# Design review of an antibody Fv against an archaeal nucleotidyltransferase domain-containing protein

The target was a nucleotidyltransferase domain-containing protein from a Candidatus Bathyarchaeota archaeon.

Target sequence: MLSEIYIEREVKRYLKSLPVRIDFAILFGSTVYGERLRDSDIDLIVVSDDFEGMPFEKRMLILQKYWRHNVPLEAFGFTCREFEVLKYKSIVIQEAMEKGKRILVKKPKQV

Starting Fv, with VH and VL each numbered sequentially: VH: QVQLVQSGAEVKKPGASVKVSCKASGYKYKHFMIHWVRQAPGQGLEWMGYILEGFDMEKYNEKFKGKATMTSDTSASTAYMELSSLRSDDTAVYYCARSTFYPGGLDYWGQGTTVTVSS VL: DIVMTQSPSTLSASVGDRVTITCKASQSILSFLAWYQQKPGKAPKLLISDADDLESGVPSRFSGSGSGTEFTLTISSLQPDDFATYFCQQIWAYPETFGQGTKLEIK

Structure prediction before any mutation:
């Protein structure tokens, strides 16, 4: 069973490897909320404005393509605007904001 | 065994509204996309938009903004699409379908709901 | 909108034939393409995702290839169950769009 610190470190490494600029991410679900995992599924919200105009299936495919672990990942990609709307209407997002673990990833400066 | 079961056929007059339901069963995840796709008689498939269940996020094909309204009832595992101000050219079969996460595509479809708009 | 153009519109073939259906995108969509089979009065069925990934339970005689703007669905040895209409779909950009369809008929 993977430790919480190890999971956070590997998720940060993964987020940095993505071909989109990450504004932030949130680990959520049973991995974070203290519930015992059946087999350590990882649930992740990824916020990036590089998802703008991108169909949701394409976002999920990109997010899976760069995951290099045997532990199952369920990742959901939103734009900042989408996330701001969901904060006020989605119970899942509200729970993630309250109980989830926010992961900050430094944005590369535009060169 | 994933199933999407849609409400039955509808016959409507121009100007009326119709609400089509799509009940999902047979899987344990709360986070999935339900797309709506229409097929006019003898025509191809046309993407109308989706709702992301669990997160309550929707996206419309701009062509159907103002015509279609997509909602969901997560407690009933049911997605809905309402068509307003019906016209004869809204006559079609309307499908709901689930997106697959890996590697993409619509892997489960409802049986379709025929909506007929006649004067 | 990305226009998906299929060819041919109608294809007549015999059991045992190798058939090829082409889908062309109006701009690059990399590999973000799916193929569907639809029989009369039935919902479409997903055959192939990500241009070349065969869906579970789909016979191995079906295959997909291509990237960028040009994609091909191939049936290596046509069976009676394969007479249907086939659609491609792009998921690269909103709105998601389908090709106009290719009807595969018995000769």
């Amino acid at each position: 069973m993977l430790s919480e610190i190890y999971i956070e470190r590997e998720v940060k490494r993964y987020l940095k490897s993505l071909p989109v600029r990450i504004d932030f991410a949130i680990l959520f679900g049973s991995t974070v909320y203290g519930e015992r995992l059946r087999d350590s599924d990882i649930d992740l919200i990824v916020v990036s404005d590089d998802f703008e105009g991108m169909p949701f299936e394409k976002r999920m495919l990109i997010l899976q393509k760069y995951w290099r672990h045997n532990v199952p990942l369920e990742a959901f990609g939103f734009t900042c605007r989408e996330f701001e709307v969901l904060k006020y209407k989605s119970i899942v997002i509200q729970e993630a904001m309250e109980k989830g673990k926010r992961i900050l990833v430094k944005k590369p400066k535009q060169v | 065994q994933v199933q999407l079961v849609q409400s039955g056929a509808e016959v409507k007059k121009p100007g009326a509204s119709v609400k089509v339901s799509c009940k999902a069963s047979g899987y344990k995840y709360k986070h999935f996309m339900i797309h709506w796709v229409r097929q006019a008689p003898g025509q191809g498939l046309e993407w109308m938009g989706y709702i992301l269940e669990g997160f309550d996020m929707e996206k419309y094909n701009e062509k159907f903004k103002g015509k279609a309204t997509m909602t969901s009832d997560t407690s009933a595992s049911t997605a809905y699409m309402e068509l307003s101000s019906l016209r004869s050219d809204d006559t079609a079969v309307y499908y709901c379908a689930r997106s697959t996460f890996y590697p993409g595509g619509l892997d489960y479809w409802g049986q379709g709901t025929t909506v007929t708009v006649s004067s | 909108d990305i226009v998906m153009t299929q060819s041919p519109s109608t294809l007549s073939a015999s059991v045992g034939d190798r058939v090829t259906i082409t889908c062309k995108a109006s701009q690059s969509i990399l590999s973000f393409l799916a193929w569907y089979q639809q029989k009369p009065g039935k919902a479409p069925k997903l055959l192939i995702s990500d241009a070349d990934d065969l869906e579970s339970g789909v016979p191995s005689r079906f295959s997909g290839s291509g990237s960028g703007t040009e994609f091909t669905l191939t049936i290596s040895s046509l069976q009676p169950d394969d007479f249907a209409t086939y659609f491609c779909q792009q998921i690269w950009a909103y709105p998601e769009t389908f090709g106009q369809g290719t009807k595969l008929e018995i000769k």

All structures and binding outcomes here were computed, not measured.

1. VH L52S, in CDR-H2, was predicted to be a large downgrade to binding. The leucine had rested against target F56 and F78, and the mutant could not be placed reliably on the target. Serine is small and polar, so it probably removed hydrophobic support from those rings, although there were no new contacts to confirm this. The starting design remained the reference, the best design so far against which each mutant was judged.

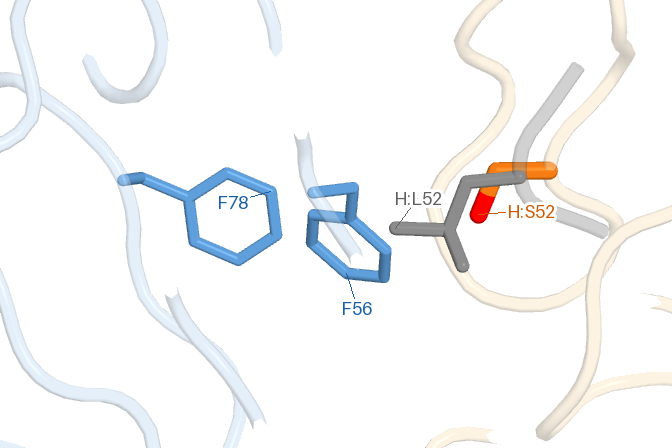
VH L52S beside target F56 and F78, with the old side chain in gray, the new one in orange and target residues in blue. Only one of the repeated predictions is pictured each time, with dashes for its possible hydrogen bonds; the text counts only contacts that most of the models share.

2. With VH L52F + VL E96L, predicted engagement with the target faded sharply. In the reference, VH L52 lay against target F56 and F78, while VL E96 in CDR-L3 touched target P55 and sat near the like charge of target E57. This mutant also gave no trustworthy binding arrangement. Phenylalanine may have been too bulky at VH 52, or leucine too nonpolar at VL 96, but the two effects could not be separated. Neither mutation was kept.

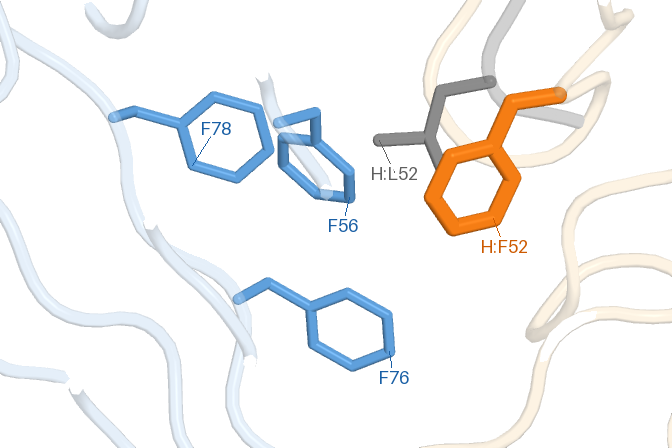
VH L52F with target F56, F76 and F78.

3. With VL A93K on the binder, predicted affinity roughly matched the reference. This CDR-L3 alanine only grazed target G53 and P55, and the lysine did the same, which suggested that the side chain had little part in the interface. Elsewhere, a hydrogen bond from VH S99 to target E57 disappeared at no evident cost. The reference was unchanged.

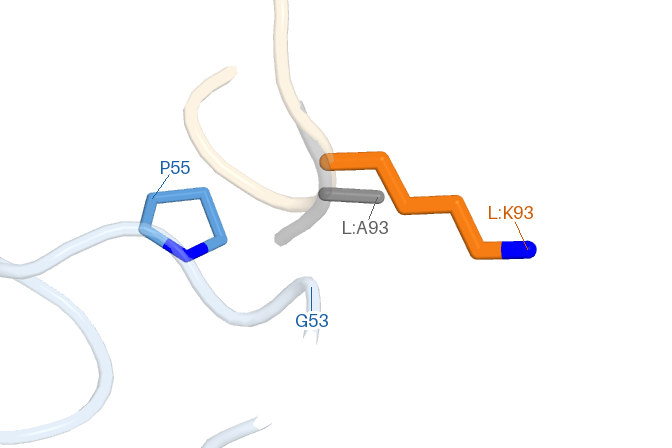
VL A93K with target G53 and P55.

4. The binder with VL W92N was a stronger predicted hit than the reference. The CDR-L3 tryptophan had leaned on target K58 and formed a backbone hydrogen bond to it. Asparagine kept that bond and added one from its side chain, while VH S99 again lost its bond to target E57. An amide suits a lysine's charged tip, but shedding the bulky indole could equally have explained the gain. This mutant became the reference.

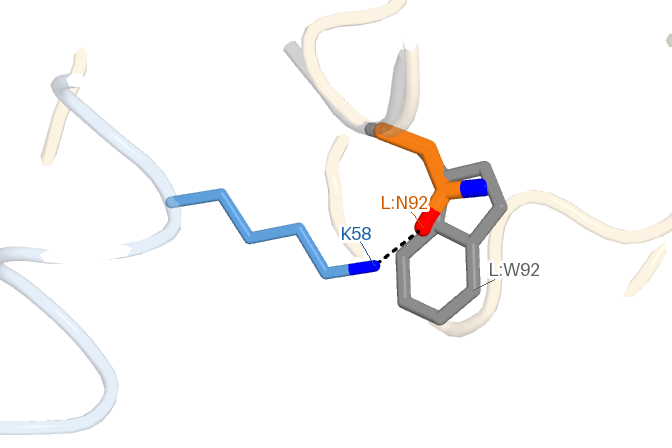
VL W92N with target K58.

5. VH G54F + VL I91F was predicted to be an upgrade to binding. In CDR-H2, the glycine had scarcely reached target S90 and V92, whereas phenylalanine settled against target F28, F76 and V92. In CDR-L3, the isoleucine's marginal contacts gave way to packing against target E57, K58 and L61. VL D50 also gained contact with target L61 and a salt bridge to target K65, while VH H31, L52 and M57 lost their respective contacts with target F76, F78 and E82. The added rings plausibly covered more nonpolar surface, though neither could be credited alone. Both were carried into the new reference.

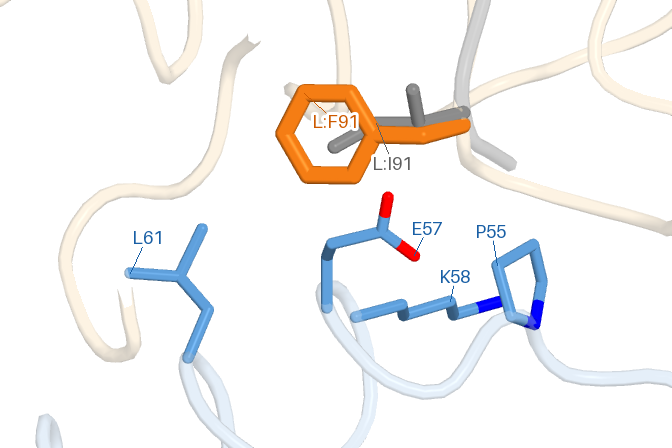
VL I91F with target P55, E57, K58 and L61.

6. With VL S31I + VL F32W, both in CDR-L1, modelled engagement weakened. The serine had brushed target K65, and isoleucine found no stable partner. The phenylalanine had covered target K58, L61 and I62, and tryptophan kept only K58 and L61. VL D50 lost both its contact with target L61 and its salt bridge to target K65, and packing against target E57 passed from VL F91 to VH S99. The larger ring may have disturbed its neighbors, but it was not tested alone. The pair was dropped.

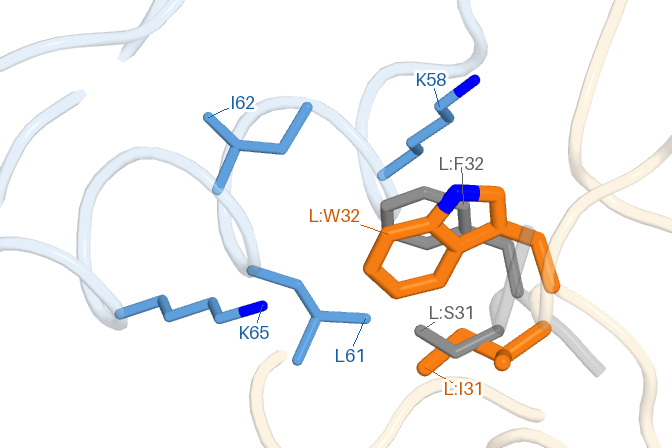
VL S31I + VL F32W with target K58, L61, I62 and K65.

7. With VH M33L in CDR-H1, computed affinity stayed about level with the reference. Methionine had reached target F56 and E57, while leucine reached only F56. Hydrophobic contact with the ring therefore seemed sufficient here, and the contact with the glutamate dispensable. Methionine was retained.

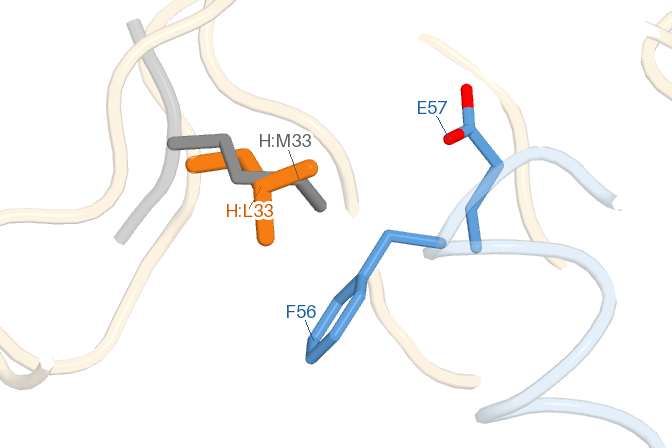
VH M33L with target F56 and E57.

8. The binder with VH D56Y was a far weaker predicted hit than the reference. The CDR-H2 aspartate had lain against target K89 and made a backbone hydrogen bond to it. Tyrosine preserved only the packing. The backbone hydrogen bond from VH F55 to target S90 and the salt bridge from VH E58 to target K89 were lost as well. The large ring probably shifted the loop enough to undo this polar network. The mutation was discarded.

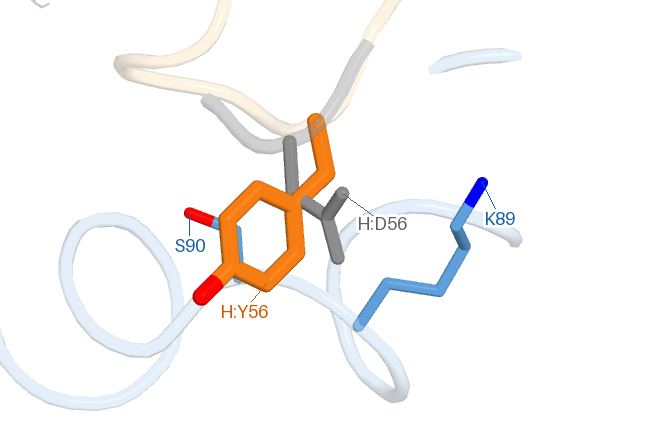
VH D56Y with target K89 and S90.

9. VH S99H + VL F91I was predicted to be neutral for binding. In CDR-H3, histidine packed against target E57, which serine had only skimmed. The return to isoleucine at VL 91 kept target E57 but gave up packing against target K58 and L61. Either the histidine offset that loss, or the ring at VL 91 mattered less than its contacts implied. The reference stood.

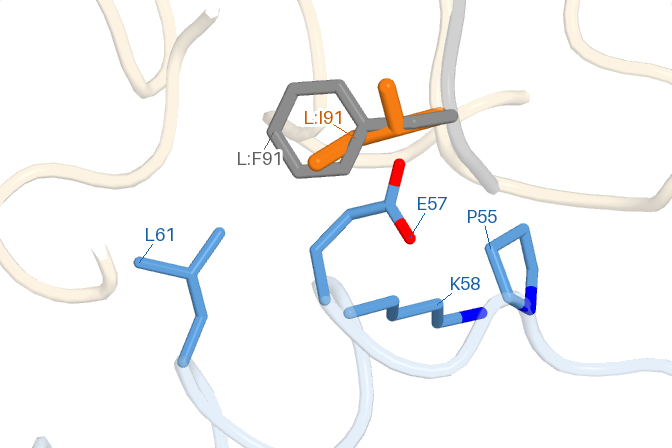
VL F91I with target P55, E57, K58 and L61.

10. The VL F91E mutant's predicted engagement with the target faded. Packing against target E57, K58 and L61 was replaced by a carboxylate close to the negative charge of E57. VL D50 lost its hold on target L61 and K65, although VH S99 gained contact with target E57. Since isoleucine had been tolerated here in mutant 9, charge repulsion and the loss of nonpolar character were likelier causes than the loss of aromaticity. Phenylalanine stayed.

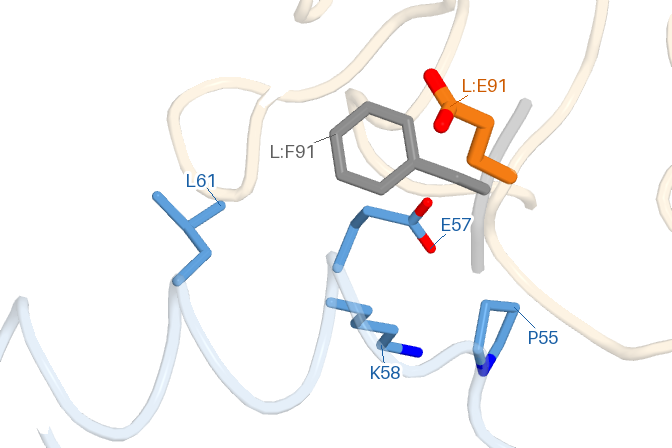
VL F91E with target P55, E57, K58 and L61.

11. With VL S31K on the binder, expected affinity was about that of the reference. The serine's faint contact with target K65 disappeared, and lysine made no lasting contact of its own. The position appeared peripheral, which pointed toward VL F32W as the trouble in mutant 6 without proving it. The lysine was not carried forward.

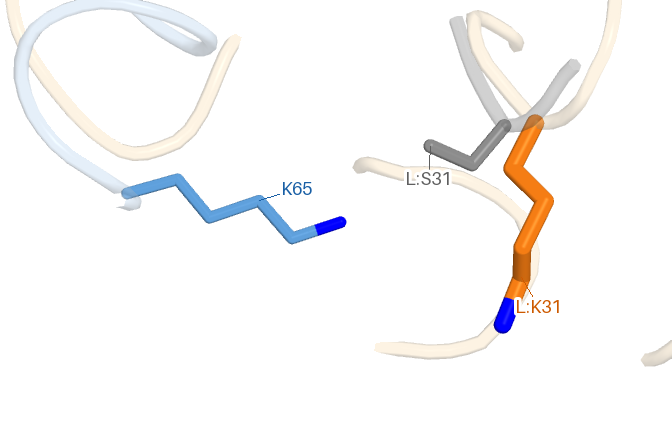
VL S31K with target K65.

12. The binder with VH F54L + VH F101P was predicted to be a hit comparable to the reference. Leucine at VH 54 kept target F76 but lost target F28 and V92. Proline in CDR-H3 kept target M60 but lost target E74 and F76. Meanwhile VH H31 gained a hydrogen bond to target E74. That bond may have compensated, but the contacts did not fully explain why so much packing could be spared. Both phenylalanines remained in the reference.

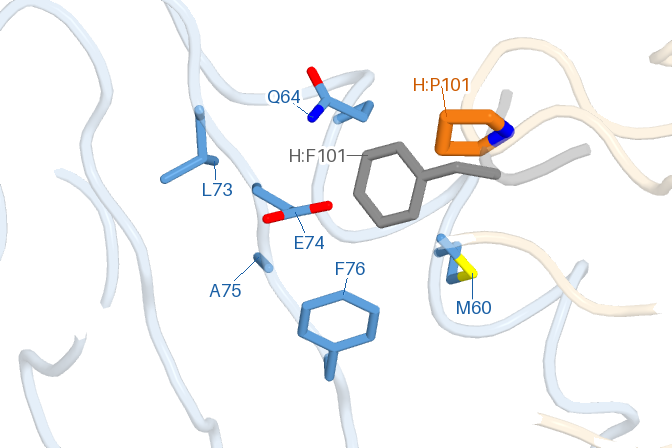
VH F101P with target M60, Q64, L73, E74, A75 and F76.

13. VL E96K came out as a neutral mutation for predicted binding. Lysine preserved the contact with target P55 and turned the like-charge pairing with target E57 into a salt bridge. The contacts alone would have suggested a gain. Possibly the cost of stripping water from the charged groups cancelled their attraction. The reference kept its glutamate.

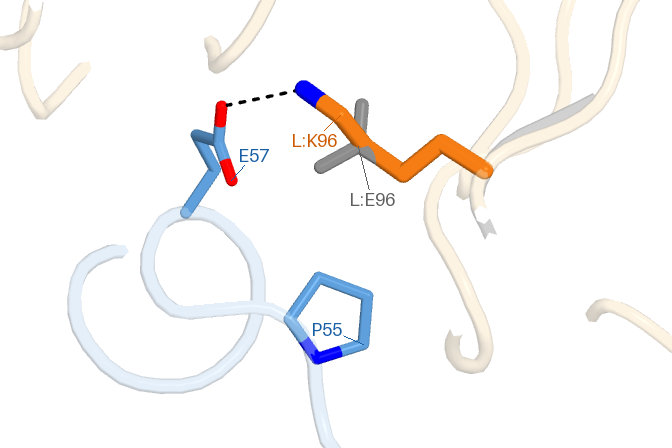
VL E96K with target P55 and E57.

14. With VL Y94H + VL E96F, modelled engagement fell steeply. The CDR-L3 tyrosine had stretched along target G53, M54 and P55, sharing a backbone hydrogen bond with G53 and also bonding to the backbone of target F56. VL E96 had touched target P55. No dependable complex emerged for the mutant. The shorter histidine may have failed to replace the tyrosine, but mutant 2 had also paired a hydrophobic residue at VL 96 with a severe loss, so either mutation could have been responsible. Both were dropped.

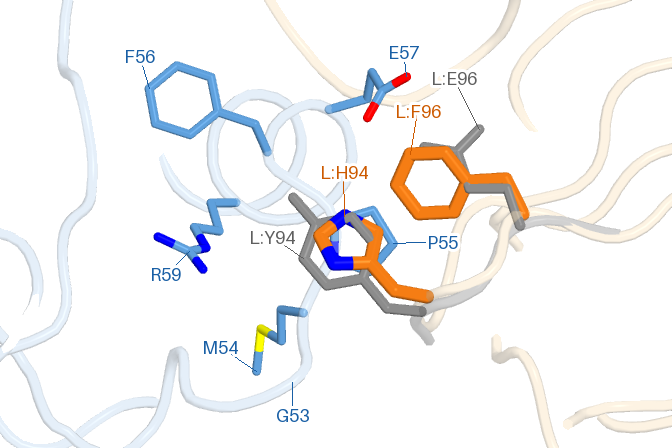
VL Y94H + VL E96F laid onto the reference's pose, with target G53, M54, P55, F56, E57 and R59.

15. With VL N92F + VL E96D, predicted affinity roughly matched the reference. Phenylalanine kept the backbone hydrogen bond and packing with target K58 but lost the side-chain bond. The shorter aspartate no longer sat close to target E57 and only just reached target P55. The effects may have cancelled, or VL 92 may simply have favored something smaller than tryptophan. The reference did not change.

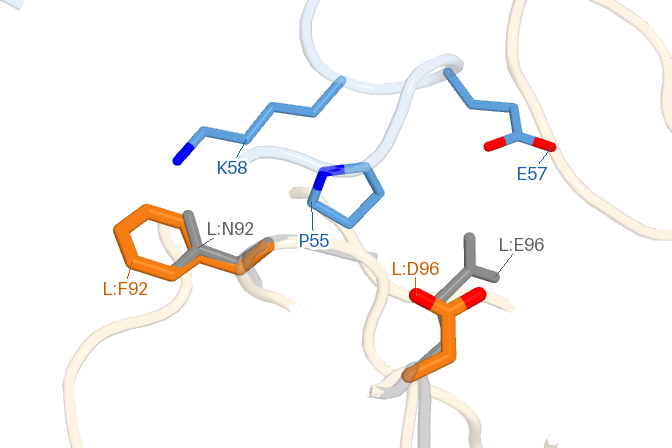
VL N92F + VL E96D with target P55, E57 and K58.

16. The binder with VH H31R + VH D56N was a stronger predicted hit than the reference. The CDR-H1 histidine had no consistent contact, whereas arginine formed salt bridges with target D43 and E74. Asparagine at VH 56 kept the aspartate's contacts with target K89 and added a hydrogen bond to that residue's backbone. A long cation suits an acidic patch, and an amide adds a hydrogen-bond donor with little change in size, so either mutation or both may have helped. Both were kept.

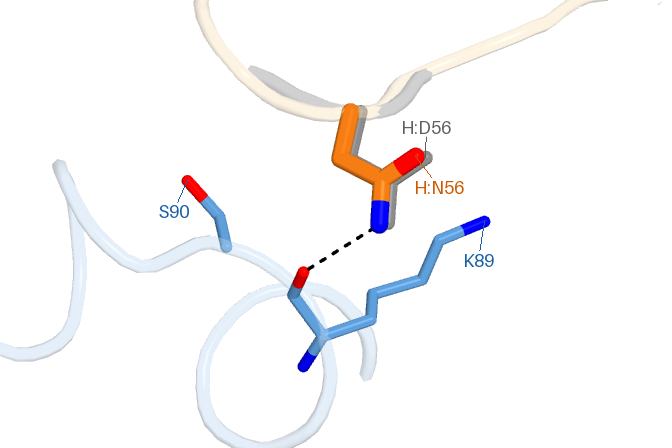
VH D56N with target K89 and S90.

The best design overall was mutant 16, which carried VH H31R + VH G54F + VH D56N + VL I91F + VL W92N. It was predicted to bind far better than the starting design, and its interface was modelled with confidence.

Final sequence: VH: QVQLVQSGAEVKKPGASVKVSCKASGYKYKRFMIHWVRQAPGQGLEWMGYILEFFNMEKYNEKFKGKATMTSDTSASTAYMELSSLRSDDTAVYYCARSTFYPGGLDYWGQGTTVTVSS VL: DIVMTQSPSTLSASVGDRVTITCKASQSILSFLAWYQQKPGKAPKLLISDADDLESGVPSRFSGSGSGTEFTLTISSLQPDDFATYFCQQFNAYPETFGQGTKLEIK

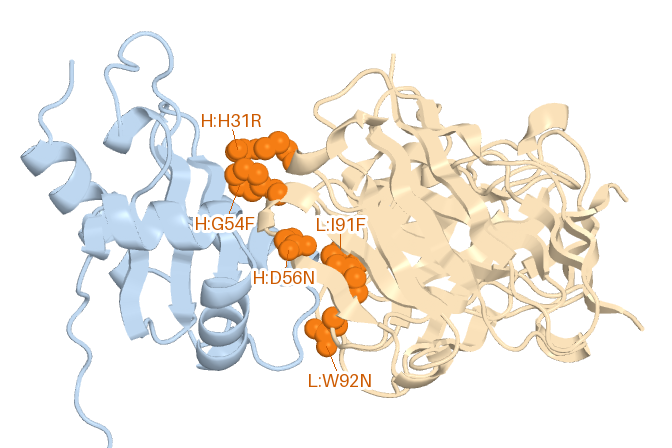
The whole final complex, with the target in pale blue, the binder in pale orange and the side chains that differ from the start as orange spheres.

The predictions favored hydrophobic VH side chains over the target's aromatic surface. VH M33, Y50, L52 and M57 gathered around target F56, while VH F54 and F55 together covered target F28, F76, F78, V92 and I93. Leucine was tolerated at VH 33 and, in a paired mutant, at VH 54. Beside that surface, the favored combination was arginine at VH 31 facing target D43 and E74, with a compact polar residue at VH 56 that joined VH E58 in holding target K89.

On the target helix, the predictions favored phenylalanine at VL 32 and a nonpolar residue at VL 91 near target K58 and L61, with VL D50 bridging to target K65. VH F101 and Y102 extended the contact to target M60 and Q64. Asparagine was preferred to tryptophan at VL 92, the only gain traced to a single mutation, and VL Y94 held the target loop from G53 to P55. Lysine at VL 31, 93 or 96 brought no predicted benefit, even where it formed a salt bridge.

The clearest things to avoid were serine at VH 52, tyrosine at VH 56 and an acid at VL 91, each of which lowered predicted binding on its own. Phenylalanine at VH 52, tryptophan at VL 32, histidine at VL 94 and hydrophobic residues at VL 96 were also suspect, although the evidence against them came only from paired mutations.